Interviewer: What surface does the binder cover on this target, a STAS/SEC14 domain-containing protein from Anaerolineae?

Designer: A largely hydrophobic face of helices and loops, edged with arginines. The structures and outcomes here all come from computation, and none is confirmed by experiment.

Interviewer: The target sequence is MPMTPRWYNDEKTVYIFHFTENGLRDWDEYRQKIAIGMQEISQVDHPIVMLFDPLYRAMPSGNPLPHLRYAFAAKPDHVVAAISIVHNRFAIASMNWIKRLGFYTWFHMVDSYEEAQQIIDDVLEDTKLPSN

The starting binder, an 80-residue, three-helix minibinder, is DDDDKKDFKFDIAYVAAILIEPLEEIKDKSSDLSEEDRRFIDDLIALLYAALRYARSEGGDPETGQELFEEAEKILEKNS

Backbone model:
Amino acid sequence: MPMTPRWYNDEKTVYIFHFTENGLRDWDEYRQKIAIGMQEISQVDHPIVMLFDPLYRAMPSGNPLPHLRYAFAAKPDHVVAAISIVHNRFAIASMNWIKRLGFYTWFHMVDSYEEAQQIIDDVLEDTKLPSN
Amino acid sequence: DDDDKKDFKFDIAYVAAILIEPLEEIKDKSSDLSEEDRRFIDDLIALLYAALRYARSEGGDPETGQELFEEAEKILEKNS
């Protein structure tokens, strides 16, 4: 399948949307897989991190913007961070600039799984601090 | 190489698509955005839309997409 939504770890604290070698075939498939992932995420109540790995493959025809907006709007409240793996320094710098303005502070762009794991560890450790 | 060209076009399209929505949100929701900052964001969004259109076309020249992103980088650096 072009995109595989699944739990990344046994603790169910990281959920990954991992594109397969062929990428996305169409935007309807994208929406269906996002909906499946959000439903599975909604079956737990604890904080989780979403991870997106688009794998460098062709994008489906059609306008991607409504579909990406759908995914952003579908985020459950207990998703405390989302991380997209990109290999583009301009994109990373731009998102960092956007976040310095106070927008999308929960969203991260990184260029490696190693960097993604560092953010995951930091964010999830923060959620383990006593709330009371 | 052909694989490099595919990766380059996909990278351009993905980057443009995931940046446009946040930038439009800043425009819509920021109450203290100066006219200069608004123009900067409008210019950046316009370049990202052009890059997205180029990257999704068949037969487009890869250097054109890179030049659009290089221009966007210059705009970002001047305003950061």

Each step edits the binder and is compared with the reference, the best design so far. By your estimate, does Ala13Gly + Lys29Arg + Glu73Gly strengthen, weaken or preserve binding?

Designer: Weakens it, by this estimate. In the reference, Ala13 touches the target's Met59, Glu73 lies against its Phe90, and Lys29 has no steady partner. The variant has no reliable placement, so I can only infer that glycines remove contact surface and loosen the helices.

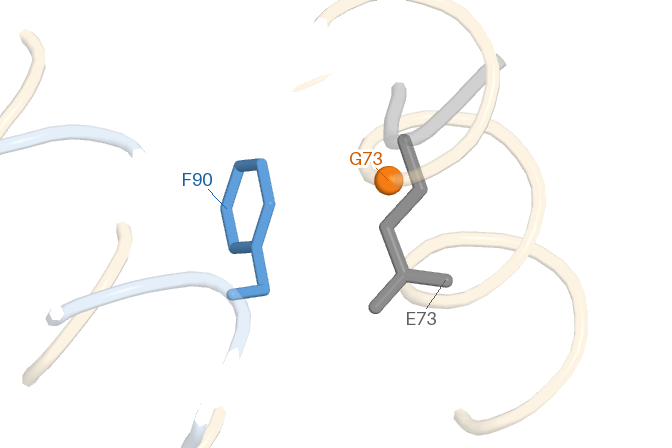
Glu73Gly beside the target's Phe90, with the old side chain gray, the new residue orange and target residues blue. Dashes in these pictures mark polar contacts in a single prediction; the description keeps to bonds found in a majority of the models.

Interviewer: Is Leu23Val + Lys29Ile + Leu76Tyr predicted to bind more strongly?

Designer: No, it appears to bind more weakly. Leu23 normally meets the target's Ile98, and Leu76 its Phe90, Ala93 and Ser94. Valine may be too short and tyrosine too bulky, but the pose is too uncertain to tell.

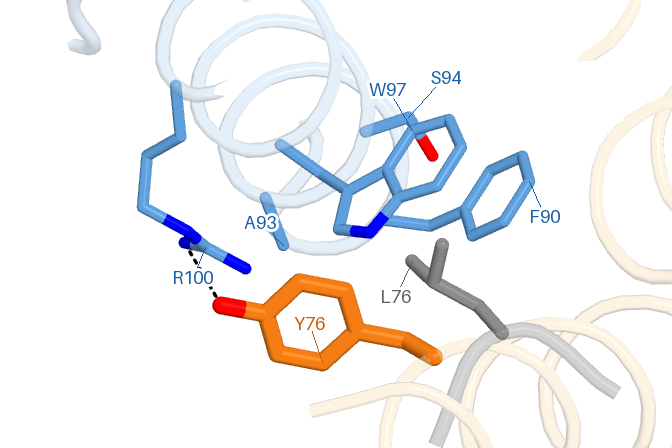
Leu76Tyr with the target's Phe90, Ala93, Ser94 and Trp97.

Interviewer: How does Ala17Ile + Arg56Ser + Glu73Val look for binding?

Designer: Poor; predicted binding deteriorates. Ala17 sits against the target's Pro64, where isoleucine may not fit, and serine probably cannot reach the target's Gly62 backbone as the binder's Arg56 does. Again, no dependable pose emerges.

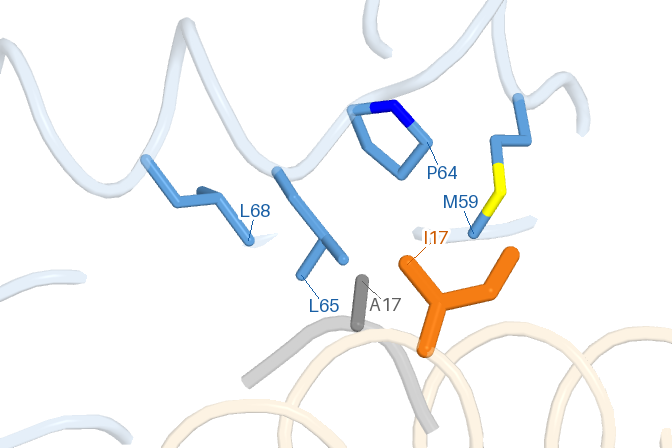
Ala17Ile near the target's Pro64, Leu65 and Leu68.

Interviewer: What happens with Ala17Asn + Leu19Ala + Ala72Gly?

Designer: Binding probably deteriorates sharply. The new contacts are unknown, but a polar group replaces the methyl beside the target's Pro64, and residues 19 and 72, which both cover its Phe90, shrink. Lost hydrophobic contact is a plausible cause.

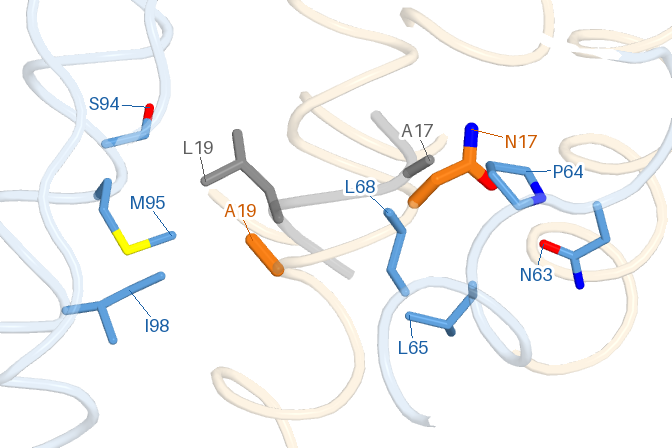
Ala17Asn + Leu19Ala with the target's Pro64, Leu65, Ser94 and Ile98.

Interviewer: With Ala13Gly + Lys29Glu + Glu73Lys, would the binder hold on more firmly?

Designer: No, far less firmly, the prediction says. The methyl facing the target's Met59 goes again, and two charges reverse, one beside its Phe90. With the binder's position unresolved, I cannot apportion blame.

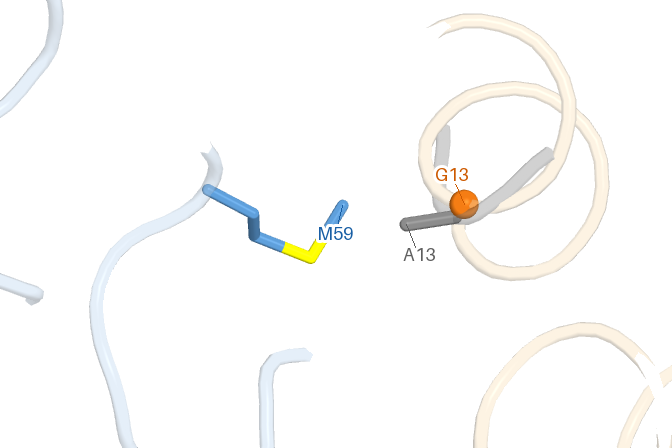
Ala13Gly beside the target's Met59.

Interviewer: What is your estimate for Phe10Tyr + Asp11Tyr + Leu76Met?

Designer: It preserves binding, by this estimate. Residue 10 leaves the target's Tyr56-to-Met59 stretch for Ser61. Tyr11 meets the target's Tyr56 and Asn88 and hydrogen-bonds to its His87 backbone, while Met76 trades the target's Ala93 for Trp97. Gains and losses seem to cancel, and the reference stays.

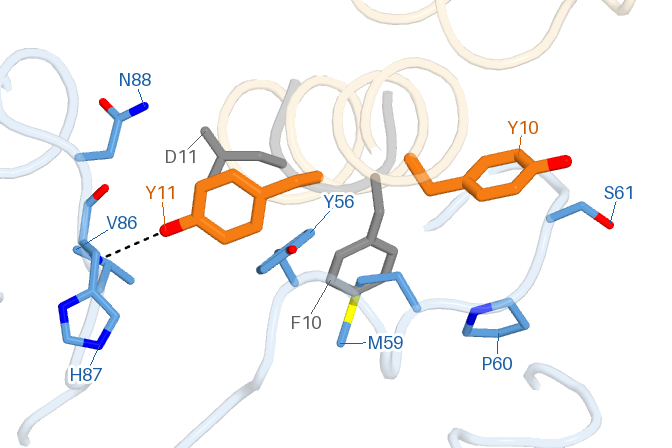
Phe10Tyr + Asp11Tyr near the target's Tyr56, Ser61, His87 and Asn88, with the old binder overlaid on the new pose.

Interviewer: Is Phe10Ala + Leu19Val + Glu21Met predicted to bind more strongly?

Designer: Yes, it appears to bind much more strongly, and becomes the reference. Glu21 forms a salt bridge with the target's Arg69; Met21 instead lies along Leu68, Arg69 and Phe72, suggesting that this patch suits a flexible hydrophobic chain. Val19 keeps the target's Phe90 and Ser94 and adds Ala91. Ala10 only grazes the target, while neighboring Asp11 gains a salt bridge to its Arg57. No single edit can take the credit.

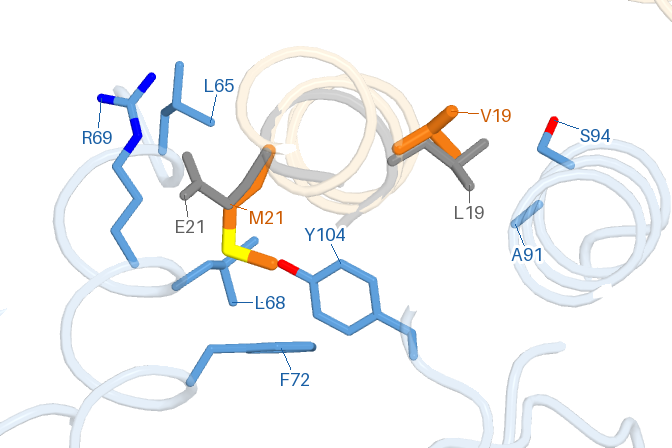
Leu19Val + Glu21Met with the target's Leu68, Arg69, Phe72, Ala91 and Ser94.

Interviewer: How does Asp11Thr + Ala13His + Leu76Ile look?

Designer: Poor; modelled binding deteriorates. Neutral Thr11 gives up that salt bridge and touches the target's Tyr56. Ile76 keeps the target's Phe90 and Ser94 but loses Ala93 and Trp97, both within leucine's reach in this reference. His13 adds a hydrogen bond to the target's Gly62 backbone, apparently without making up the difference.

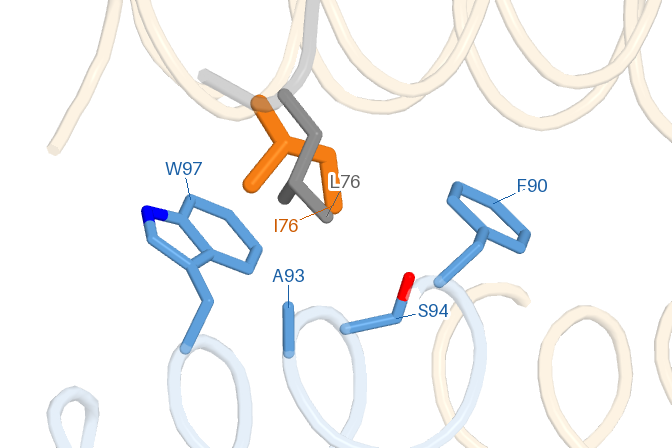
Leu76Ile with the target's Phe90, Ala93, Ser94 and Trp97.

Interviewer: What happens with Tyr14Leu + Ser30Glu + Leu48Ser?

Designer: Binding probably deteriorates. Leu14 retains the target's Met59 and Leu68 and adds Pro54, and residue 30 stays against its Phe103. But small, polar Ser48 hardly reaches the target's Phe90, and Asp11 loses its salt bridge. Either loss could matter.

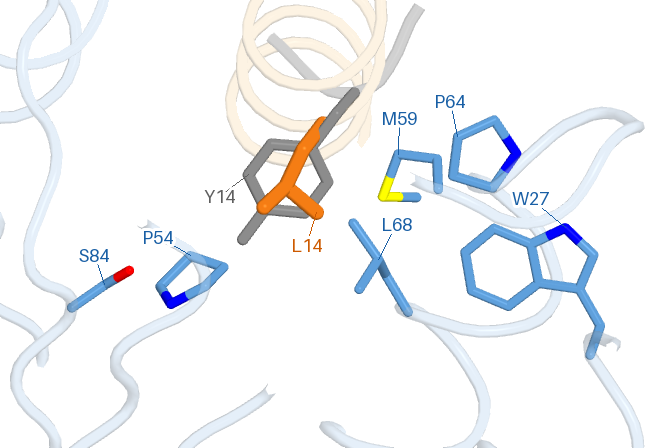
Tyr14Leu near the target's Pro54, Met59 and Leu68.

Interviewer: Would Lys6Gln + Glu73Gln + Leu76Tyr hold the target more firmly?

Designer: No, much less firmly, as modelled. In this reference Glu73 pairs with the target's Arg89 and leans on Phe90; uncharged glutamine merely brushes them. Tyr76 keeps only the target's Trp97, and Gln6 skims its Tyr56. The third helix seems to lose much of its grip.

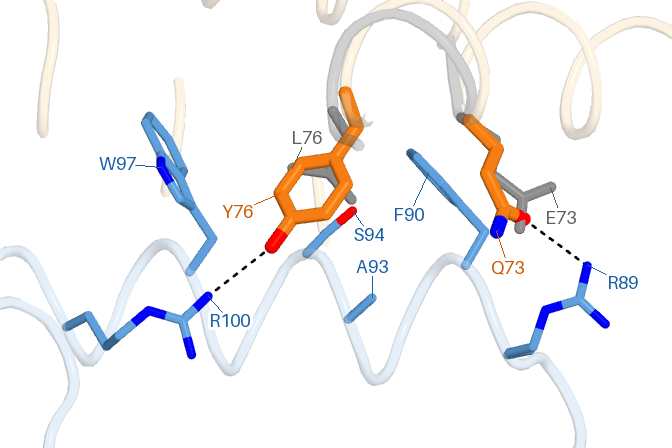
Leu76Tyr + Glu73Gln with the target's Arg89, Phe90 and Trp97.

Interviewer: Does Asp11Glu + Leu48Phe + Arg56Trp strengthen, weaken or preserve binding?

Designer: Weakens it, by this estimate. Glu11 keeps its charge but swaps the target's Arg57 for Tyr56 and a hydrogen bond to Asn88. Phe48 loses the target's Phe90, so extra bulk does not mean better coverage. Trp56 rests on the target's Gly62 and Asn63 without an evident rescue.

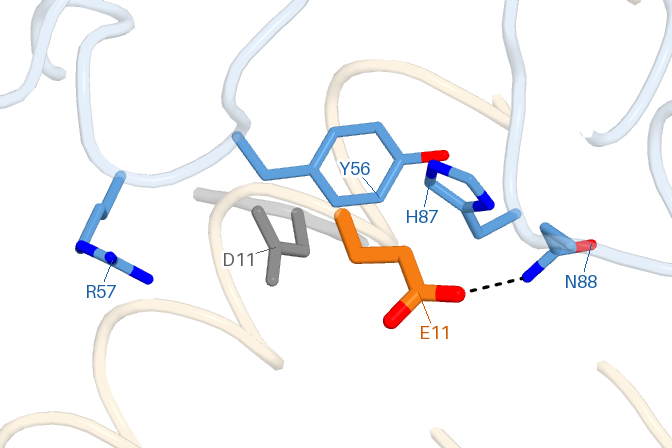
Asp11Glu near the target's Tyr56, Arg57 and Asn88.

Interviewer: Is Val15Asn + Ile26Glu + Phe69Ser predicted to bind more strongly?

Designer: No, it appears to bind far more weakly. Ile26 spans the target's Ile98 and Phe103; glutamate keeps only Phe103 and brings a charge to an oily patch, which is probably costly. Asn15 adds the target's Ala91 to its Asn88 contact, while Ser69 loses even phenylalanine's faint touch on Asn88.

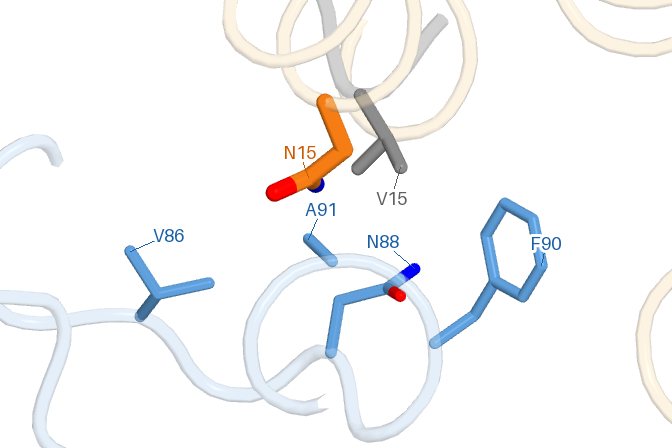
Val15Asn near the target's Asn88, Phe90 and Ala91.

Interviewer: How does Ala13Tyr + Phe40Ile + Phe69Met look?

Designer: Very promising: predicted binding improves greatly, and this becomes the reference. Where alanine touches just the target's Pro64, Tyr13 also reaches Trp27 and Met59, and hydrogen-bonds to Trp27 and the backbone of Pro60 and Gly62. A ring with a hydroxyl seems well matched to this mix of greasy side chains and exposed backbone. Ile40 keeps the target's Trp97 and Met69 gains its Phe90, so the credit may be shared.

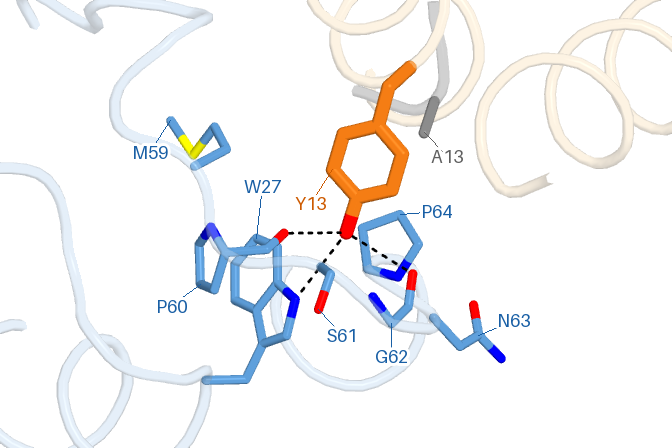
Ala13Tyr with the target's Trp27, Met59, Pro60, Gly62 and Pro64.

Interviewer: What happens with Ile41Leu + Arg56Asn + Glu73Asn?

Designer: Binding probably deteriorates badly. The binder's Arg56 hydrogen-bonds to the target's Gly62 backbone and lies along Asn63; the shorter asparagine scarcely gets there. Leu41 nearly loses the target's Trp97, though Asn73 keeps Phe90. Tyr13 also parts from the target's Trp27, so the damage may spread beyond the edited positions.

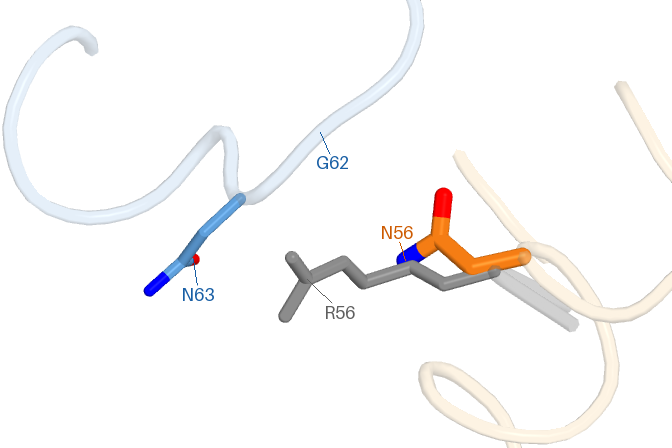
Arg56Asn beside the target's Gly62 and Asn63.

Interviewer: Would Tyr14Val + Val15Leu + Asp37Glu hold on more firmly?

Designer: No, it is expected to hold far less firmly. Val14 keeps the target's Tyr56 but loses Pro54 and Met59, and hydrogen bonds from the binder's Tyr13 and Arg56 disappear. Leu15 adds the target's Ala91 and Glu37 settles against its Leu101, apparently too little to compensate.

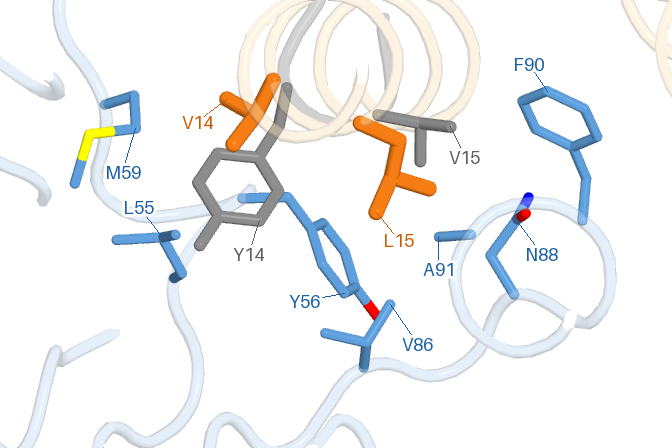
Tyr14Val + Val15Leu with the target's Tyr56, Met59, Asn88 and Ala91.

Interviewer: What is your estimate for Ala10Val + Tyr14Phe + Val15Gln?

Designer: It preserves binding, by this estimate, so the reference stands. Phe14 shifts toward the target's Leu24, Trp27, Ala58 and Pro60 while keeping Tyr56, hinting that the ring matters more than the hydroxyl. Val10 covers more of the target around Arg57, and Gln15 hydrogen-bonds to its Asn88, but the binder's Glu25 and Arg56 lose hydrogen bonds.

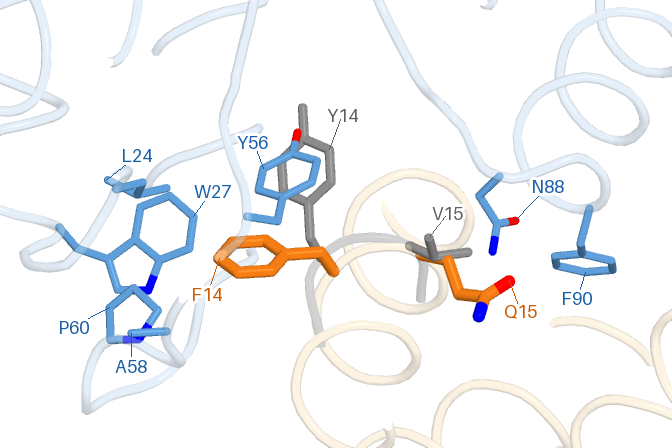
Tyr14Phe + Val15Gln with the target's Trp27, Tyr56, Pro60 and Asn88.

Interviewer: Is Val15Leu + Ile18Val + Arg39Lys predicted to bind more strongly?

Designer: No, it appears to bind much more weakly. The shorter Val18 keeps the target's Met109 but loses Phe72, and Tyr13's hydrogen bonds to the target's Trp27 and Pro60 break. Leu15 still meets the target's Asn88, and residue 39 stays out of contact. The contacts only partly explain so large a drop.

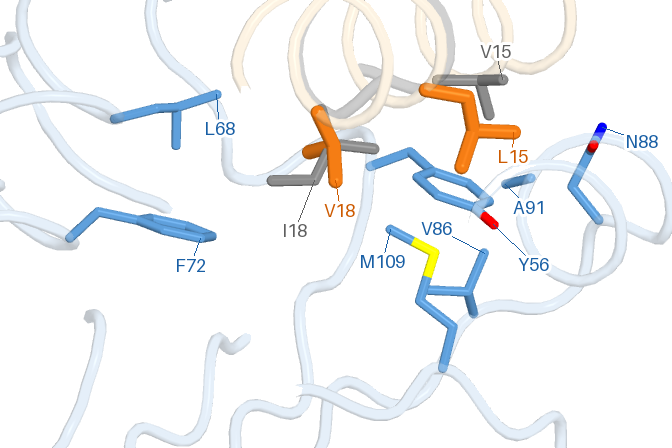
Val15Leu + Ile18Val with the target's Phe72, Asn88 and Met109.

Interviewer: How does Tyr13Ile + Met21Trp + Arg56Lys look?

Designer: Very poor; computed binding deteriorates steeply. Ile13 loses all of tyrosine's hydrogen bonds and only brushes the target's Pro64. Lys56 keeps the charge but finds no steady partner, and Trp21 trades the target's Leu68 for Tyr104. Letting go of the target's loop around Gly62 is a likely cause.

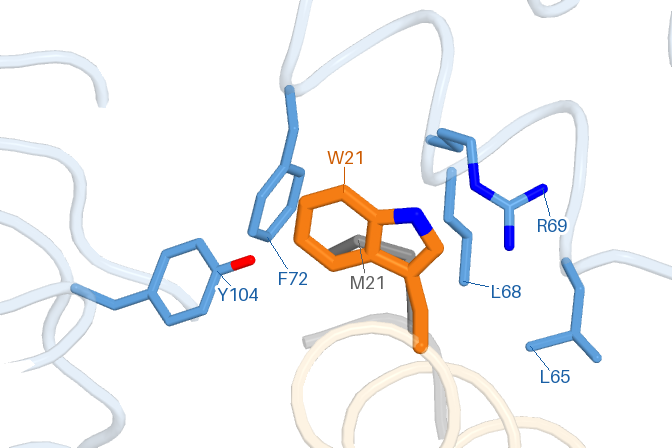
Met21Trp with the target's Leu68, Arg69, Phe72 and Tyr104.

Interviewer: Which design comes out best overall?

Designer: The one carrying Phe10Ala + Ala13Tyr + Leu19Val + Glu21Met + Phe40Ile + Phe69Met. It is predicted to bind far better than the starting binder, with a confidently modelled interface.

Its sequence is DDDDKKDFKADIYYVAAIVIMPLEEIKDKSSDLSEEDRRIIDDLIALLYAALRYARSEGGDPETGQELMEEAEKILEKNS

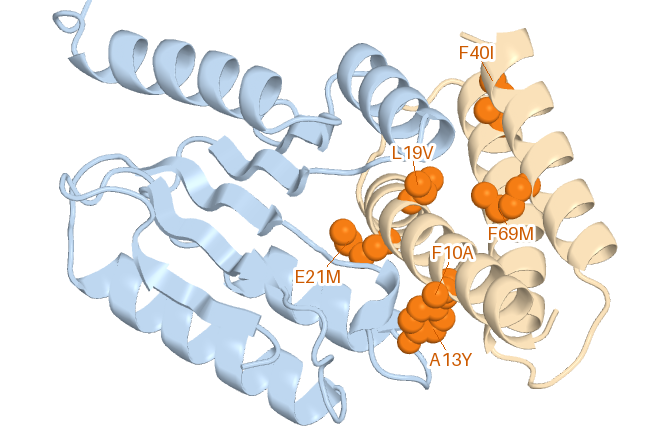
The final complex, with the target pale blue, the binder pale orange and side chains that differ from the start as orange spheres.

Interviewer: What does this target want from a binder?

Designer: Since the edits come in groups, the lessons for single positions are inferences. Around the target's Trp27 and its Met59-to-Pro64 loop, the predictions favor tyrosine at binder position 13, an aromatic ring at 14, alanine at 17 and arginine at 56. Near the target's Phe72, they favor isoleucine at 18 and methionine at 21.

They also favor medium-sized hydrophobic cover: Val19, Leu48, Met69 and Leu76 around the target's Phe90, with Glu73 alongside, then Ile26 against its Ile98 and Phe103, and Ile40 and Ile41 against its Trp97. Positions 10 and 11 look more forgiving. The predictions argue against glycine in the contacting helices, polar residues at 26 or 48, tyrosine at 76, leucine at 15, and replacing the binder's Arg56 or Glu73.